Substitutions in a minibinder against a Sulfolobaceae RsmB/NOP-type protein

The target was the SAM-dependent MTase RsmB/NOP-type domain-containing protein from Sulfolobaceae.

Target sequence, possibly a single domain: MYNHKFLRLPCSAKLVYKILEIKQSATFQEIKSETGLPDRTIREAIKKLKEEGLIKTGICLDDTRSRVYIISECLKIE

Starting minibinder sequence: SRREIIRIVGEAFGSGSERAMRRALYRLIRMLRSASEEDRRFLLKMAIIFAEVLMDEEGKRLIEKFLQ

Predicted complex (target, then binder):
């Protein structure tokens, strides 16, 4: 069962969120490689998820010049 | 193939169409019946995501047969 915030997300944002939920964190390229979404679509999805407080940006420990996106709120109630 | 799976995923979610996403879900489920062991885990992951996003309970039940 999913939170009301999740249900209102655009479809592409839902996909990106689900990928991050499974992986816990991912770079932009990792998201692109699994989803096949255009870059603009991924950027808009990330923007929306950050606006909703669902993800945050962190630093990739293996490459500190890279950014990772991290789940900041669990939307699954059960 | 993994590339074909990714293409199906991106086209469906990029479209924003629930109808297209539902077609993609059942296409992925059909692919599970003949999937290699290498592709099976990725297919299951994507099919589960589609079924959850669409709230398709029949799709979920069909996918669960492949998890057991």
């Amino acid at each position: 069962m999913y939170n009301h915030k999740f249900l209102r997300l655009p479809c592409s944002a839902k996909l990106v969120y689900k990928i991050l939920e499974i992986k816990q964190s991912a770079t932009f390229q990792e998201i692109k490689s699994e989803t096949g979404l255009p870059d603009r679509t991924i950027r808009e999805a990330i923007k929306k998820l950050k606006e909703e407080g669902l993800i945050k940006t962190g630093i990739c420990l293996d490459d500190t010049r890279s950014r990772v996106y991290i789940i900041s709120e669990c939307l699954k109630i059960e | 193939s993994r590339r074909e799976i990714i293409r199906i995923v991106g086209e469906a979610f990029g479209s924003g169409s629930e109808r297209a996403m539902r077609r993609a879900l059942y296409r992925l489920i059909r692919m599970l019946r003949s999937a290699s062991e290498e592709d099976r885990r990725f297919l299951l992951k994507m099919a589960i995501i589609f079924a959850e996003v669409l709230m398709d309970e029949e799709g979920k039940r069909l996918i669960e047969k492949f998890l057991q």

All structures, and all judgments of stronger, weaker or unchanged binding, came from computation rather than measurement.

The first design carried K45N in the binder's third helix, where Lys45 lay against target Ile22 and formed a salt bridge with target Glu34. The substitution was predicted to impair binding severely, so the starting design remained the current lead. No reliable bound structure emerged, but asparagine was probably too short to reach either partner.

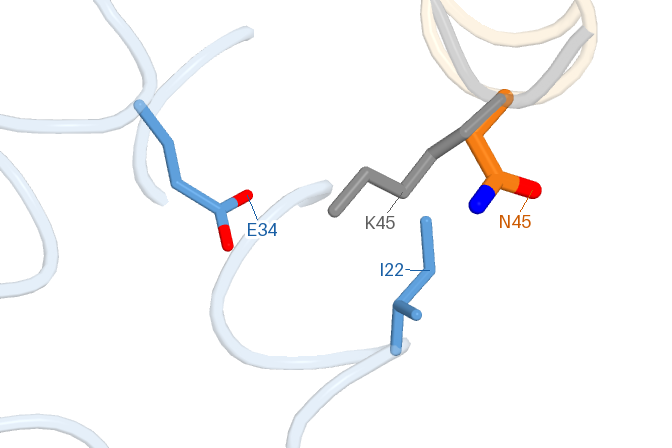
K45N laid onto the earlier design's pose, with the old side chain gray, the new one orange, and target Ile22 and Glu34 blue. Only one of the repeated predictions is pictured each time, with dashes for its possible hydrogen bonds; the discussion ignores those that don't recur across predictions.

K60L replaced a lysine in the fourth helix that had no consistent contact with the target. Predicted binding was greatly impaired. The complex could not be modelled with confidence, and the contacts offered no explanation.

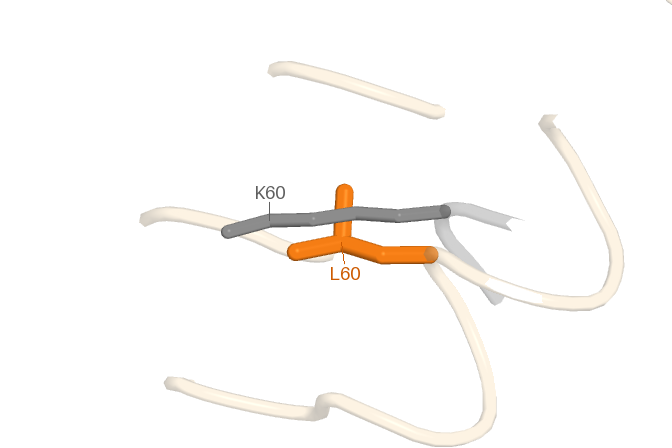
K60L, with no target residue near enough to draw.

In the first helix, V9I enlarged a valine that rested on target Leu15 and Thr35. This was predicted to impair binding. The isoleucine's placement was uncertain, though the site may have had little room for an extra methyl group.

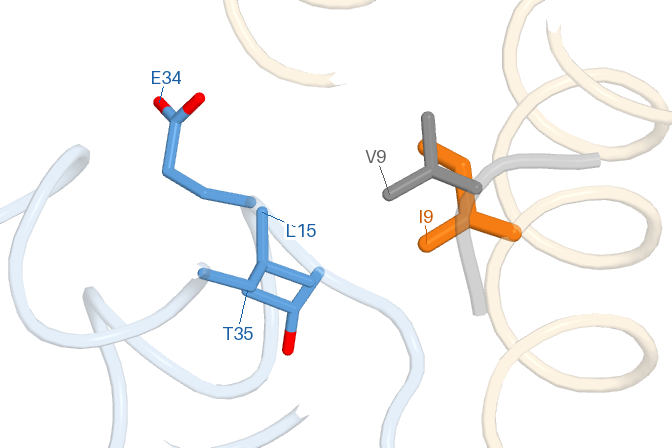
V9I beside target Leu15, Glu34 and Thr35.

One turn earlier, I6L changed an isoleucine that grazed the target from Ser33 to Gly36, where a helix gives way to a loop. Leucine was predicted to impair binding, and it yielded no dependable pose. Since the two side chains are isomers, shape was a likelier cause than size.

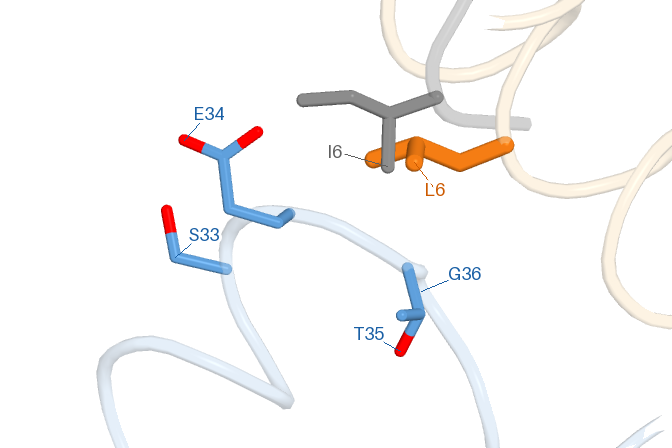
I6L with target Ser33 through Gly36.

M55E put a carboxylate in a binder loop, where Met55 brushed target Leu7. The prediction was a severe impairment of binding. New contacts could not be assigned, but a charged group would plausibly be a poor neighbour for the nonpolar leucine.

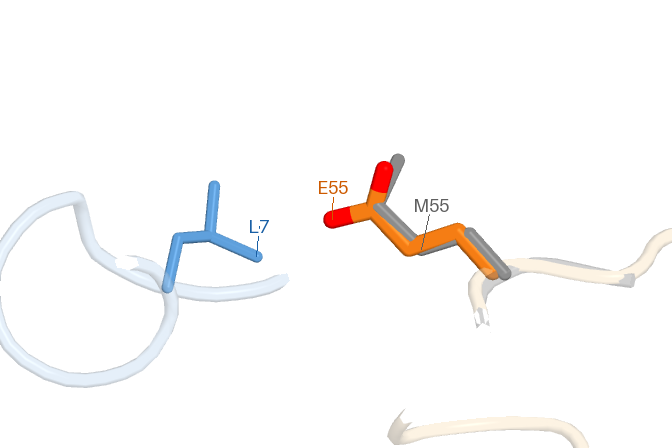
M55E laid onto the earlier design's pose, near target Leu7.

F13H exchanged one ring for another in the first helix, where Phe13 sat against target Cys11 and Leu15. It was predicted to impair binding strongly. Although the bound arrangement was unresolved, the smaller, more polar histidine probably covered this hydrophobic patch less well.

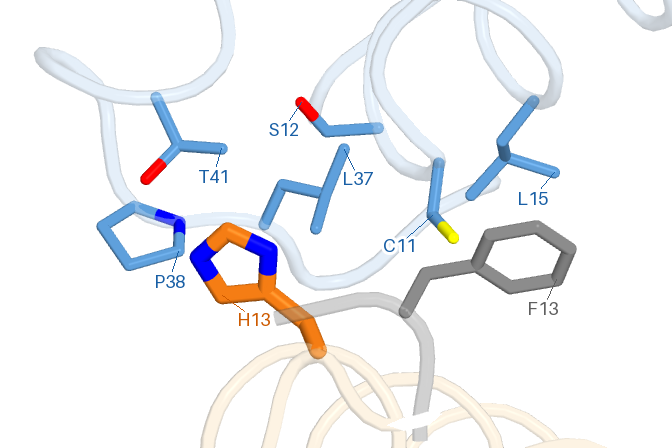
F13H laid onto the earlier design's pose, among target residues including Cys11, Leu15 and Leu37.

I6Y introduced an aromatic side chain where binder Ile6 skimmed target Ser33 through Gly36. Binding was predicted to be heavily impaired, and the binder found no convincing position. Tyrosine may have been too bulky to sit beside the end of the target helix.

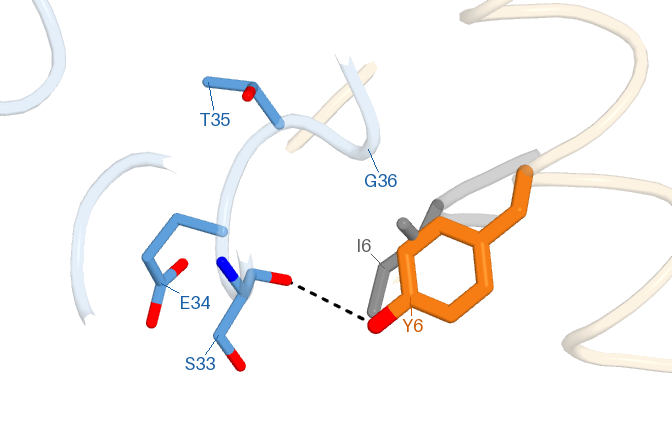
I6Y next to target Ser33 through Gly36.

The next design paired I6A with G14A in the first helix, where Ile6 lightly met that same target stretch and Gly14 just reached target Leu37. Together they were predicted to impair binding sharply. With two changes and no trustworthy structure, the loss could not be assigned to either.

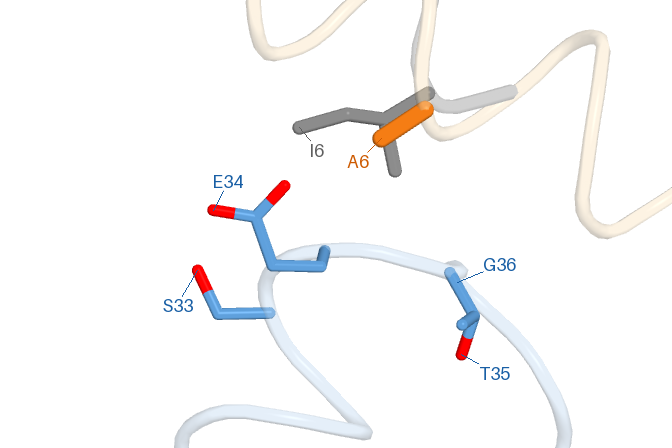
I6A from the design with G14A, alongside target Ser33 through Gly36.

I6A was then combined with S34T, trimming the same lightly engaged isoleucine and replacing a second-helix serine that had no regular target partner. This pair was also predicted to impair binding greatly, again without a reliable pose. The shared I6A was a reasonable suspect, although neither pair isolated it.

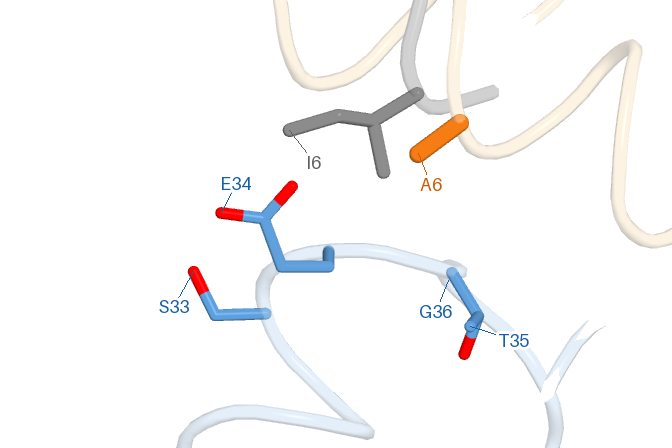
I6A from the design with S34T, alongside target Ser33 through Gly36.

M21I altered a methionine in the second helix that leaned on target Cys11. It was predicted to improve binding greatly, and the design became the current lead. Binder Ile21 met the same cysteine, so no new partner accounted for the gain. A shorter, branched side chain may have provided that hydrophobic contact with less flexibility to lose.

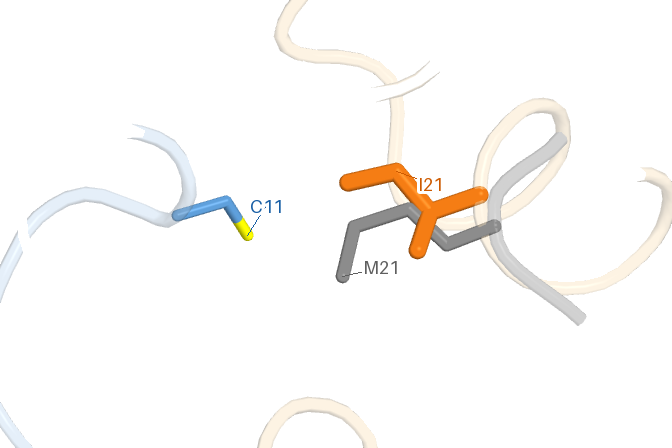
M21I beside target Cys11.

On this background, I6A was made alone, shortening an isoleucine that now rested against target Glu34. It was predicted to impair binding. Binder Ala6 only grazed target Ser33 through Gly36, and binder Glu52 lost its packing against target Tyr2, although binder Phe42 gained contact with target Glu34. Alanine seemed too small to fill the isoleucine's place.

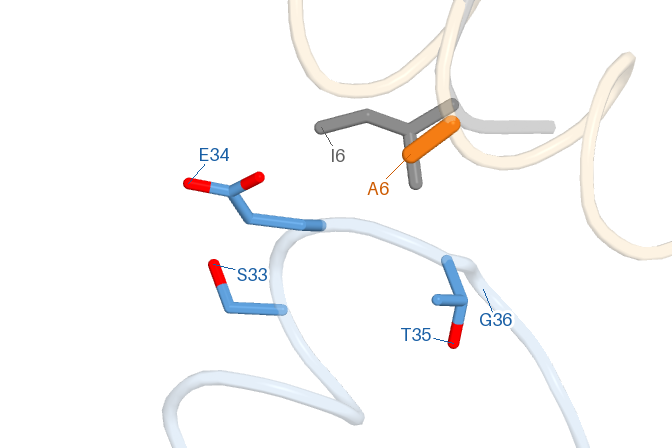
I6A with target Ser33, Glu34, Thr35 and Gly36.

F13Y and I21L came together, changing two binder residues that touched target Cys11, with Phe13 also covering target Leu15. A large impairment of binding was predicted, and the docked arrangement was uncertain. The added hydroxyl, the shifted branch or both may have spoiled the fit on this nonpolar patch.

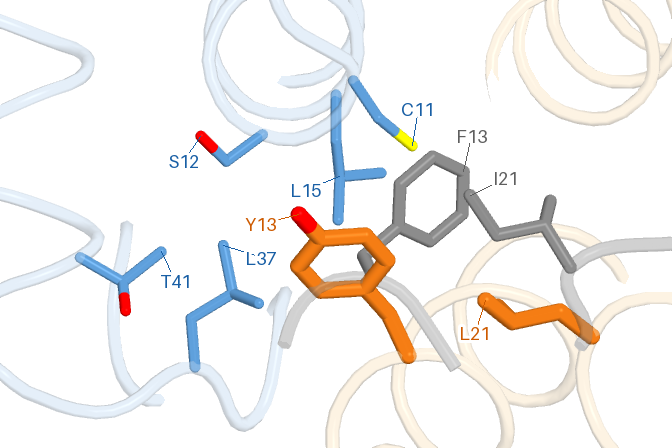
F13Y and I21L with target residues including Cys11, Ser12 and Leu15.

Another design joined I6A to F50M. Binder Ile6 lay against target Glu34, whereas binder Phe50, in the third helix, had no lasting target contact. Binding was predicted to be about unchanged, and the current lead was kept. In the binder, Ala6 made only glancing contact and Met50 found no partner, while Val9 and Glu52 no longer packed against target Thr35 and Tyr2, respectively. Comparison with I6A alone suggested that F50M offset the alanine's cost, but the contacts did not show how.

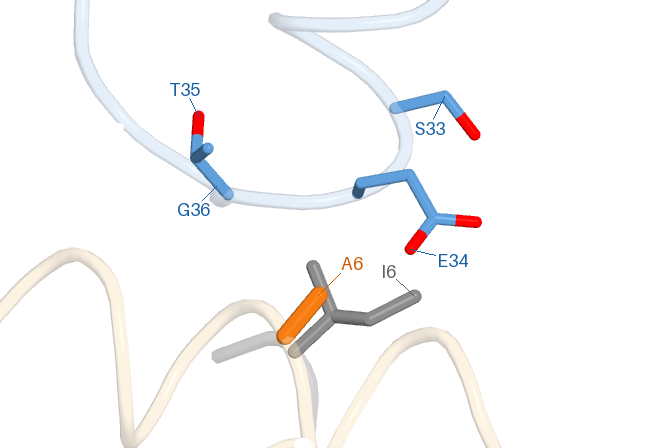
I6A from the design with F50M, near target Ser33 through Gly36.

F42L and M46A reduced two side chains on the third helix. Both had brushed target Glu34, and Met46 also just reached target Ile19. The pair was predicted to impair binding severely, leaving no credible pose. These residues may have supported the binder's fold or the interface rim more than their light contacts implied.

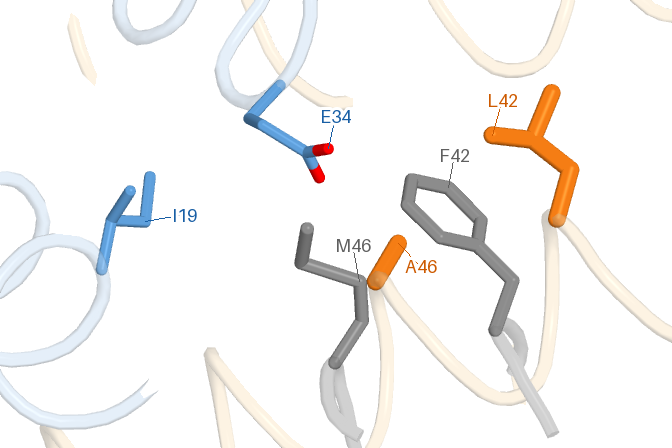
F42L and M46A near target Ile19 and Glu34.

A20L was tried with K45Y. Binder Ala20, in the second helix, had no persistent target contact, while binder Lys45 still lay along target Ile22 and paired with target Glu34. The design was predicted to improve binding, and both substitutions joined M21I in the current lead.

Binder Tyr45 packed against both of those target residues and hydrogen-bonded to Glu34, whereas binder Leu20 gained no partner. Binder Met46 also settled against target Glu34. Binder Glu52 traded packing against target Tyr2 for packing against target Lys18, and came near the like charge of target Glu21. A broad ring tipped with a hydroxyl plausibly more than replaced the salt bridge, but an indirect contribution from Leu20 could not be excluded.

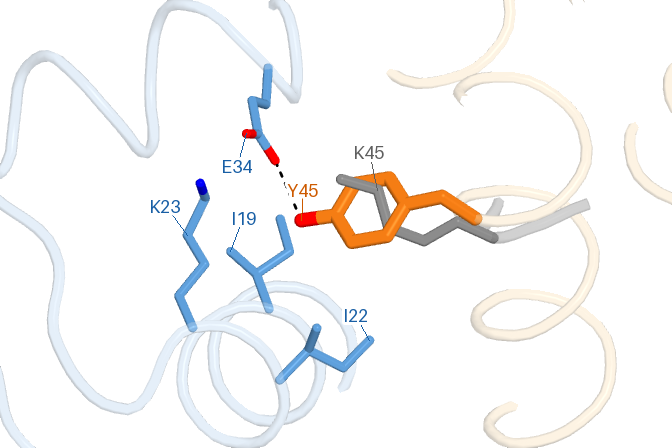
K45Y among target Ile19, Ile22, Lys23 and Glu34.

V9I was repeated on the current lead, in which binder Val9 sat against target Thr35. Once more it was predicted to impair binding. Isoleucine kept that contact, so no lost partner explained the result, but the same outcome on two backgrounds suggested a site sized for valine.

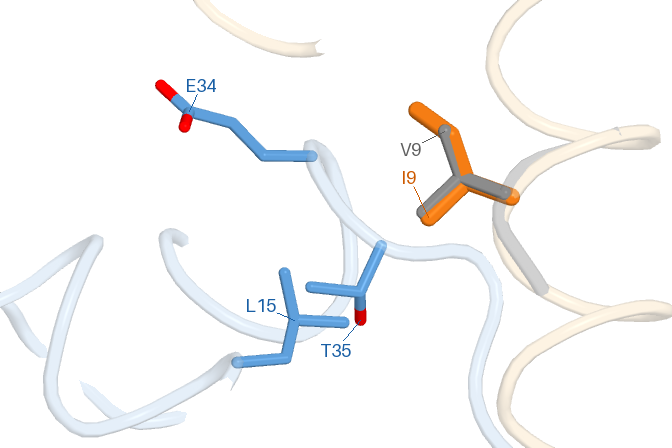
V9I with target Leu15, Glu34 and Thr35.

E37P and F66A changed residues in the third and fourth helices, neither in sustained contact with the target. Predicted binding stayed about the same, and neither substitution was carried forward. The new residues also stayed off the interface, which probably explained the tolerance.

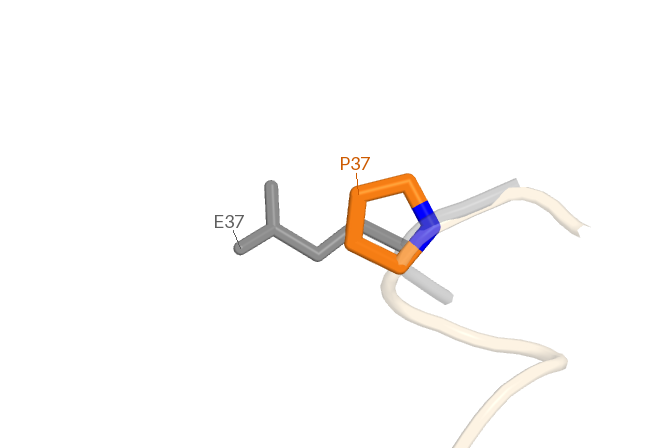
E37P, with no target residue within drawing distance.

E4R and G14A both fell in the first helix, where Glu4 had no stable target partner and Gly14 grazed target Leu37. They were predicted to leave binding essentially unchanged, so the current lead stood. Binder Arg4 gained no contact, and binder Ala14 lightly touched target Leu37 and Pro38. There appeared to be room for a methyl group here, hinting that I6A had driven the earlier loss when paired with G14A.

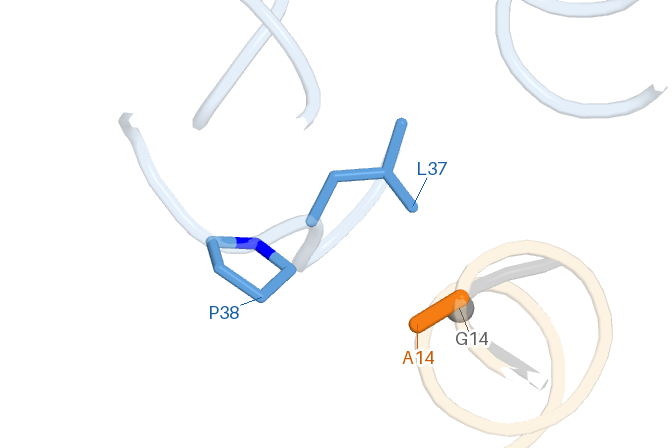
G14A beside target Leu37 and Pro38.

V9Q was combined with G16S. Binder Val9 rested on target Thr35, and Gly16, in a binder loop, skimmed target Cys11. The combination was predicted to impair binding greatly. Binder Gln9 lay against target Leu15 and Thr35 and hydrogen-bonded to the backbone of target Glu34 and Thr35, while binder Ser16 had no consistent contact. However, binder Ile6 and Tyr45 both lost their packing against target Glu34, and the tyrosine's hydrogen bond disappeared. The longer glutamine may have made its bonds at its neighbours' expense, though its effect was not separated from that of losing a flexible loop glycine.

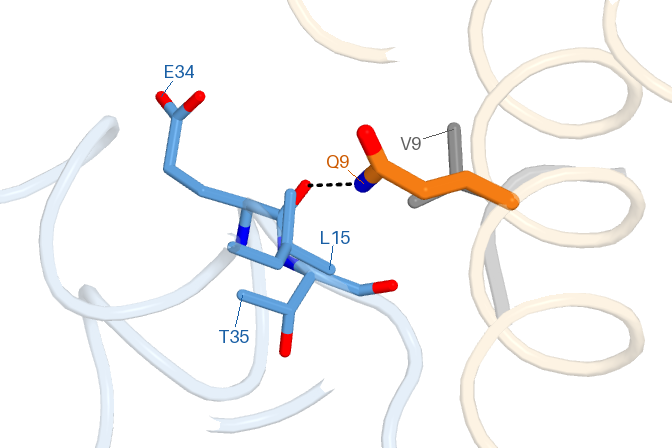
V9Q next to target Leu15, Glu34 and Thr35.

The best design overall carried A20L, M21I and K45Y. It had a confidently modelled interface and was predicted to bind far better than the starting design.

Final sequence: SRREIIRIVGEAFGSGSERLIRRALYRLIRMLRSASEEDRRFLLYMAIIFAEVLMDEEGKRLIEKFLQ

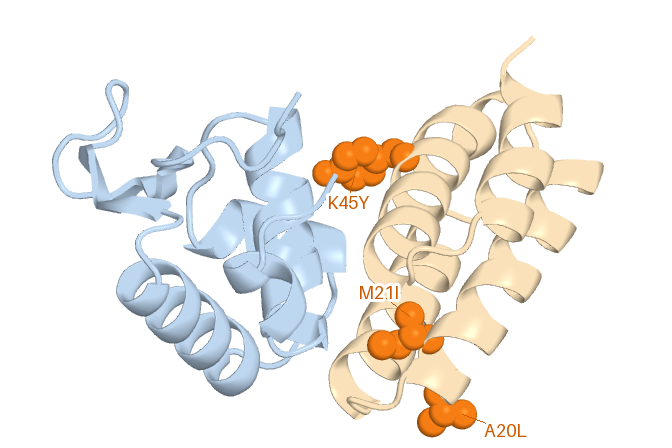
The whole final complex, with the target pale blue, the binder pale orange, and side chains that differ from the start as orange spheres.

The predictions favored closely fitted nonpolar side chains over target Cys11 and Leu15, with phenylalanine at binder position 13 and isoleucine at 21, the clearest single gain. Around target Glu34 and Thr35, they favored the beta-branched binder residues Ile6 and Val9, beside a backbone hydrogen bond from binder Gly10 to target Thr35. Binder position 45 did best with a side chain long enough to span target Ile22 and Glu34 and donate a hydrogen bond, namely tyrosine, tested only alongside Leu20. The rest of the modelled interface placed binder Met46 on target Glu34, binder Ile49 on target Lys18 and Ile22, binder Val53 on target Lys14 and binder Met55 on target Leu7, with binder Glu52 forming a salt bridge to target Lys18.

On the binder, the predictions argued against reshaping Ile6, enlarging Val9, making position 13 more polar, shortening 45, placing an acid at 55, or trimming 42 and 46 together. Positions away from the target were often tolerant, but the large predicted loss with K60L showed that they could not be assumed free to change.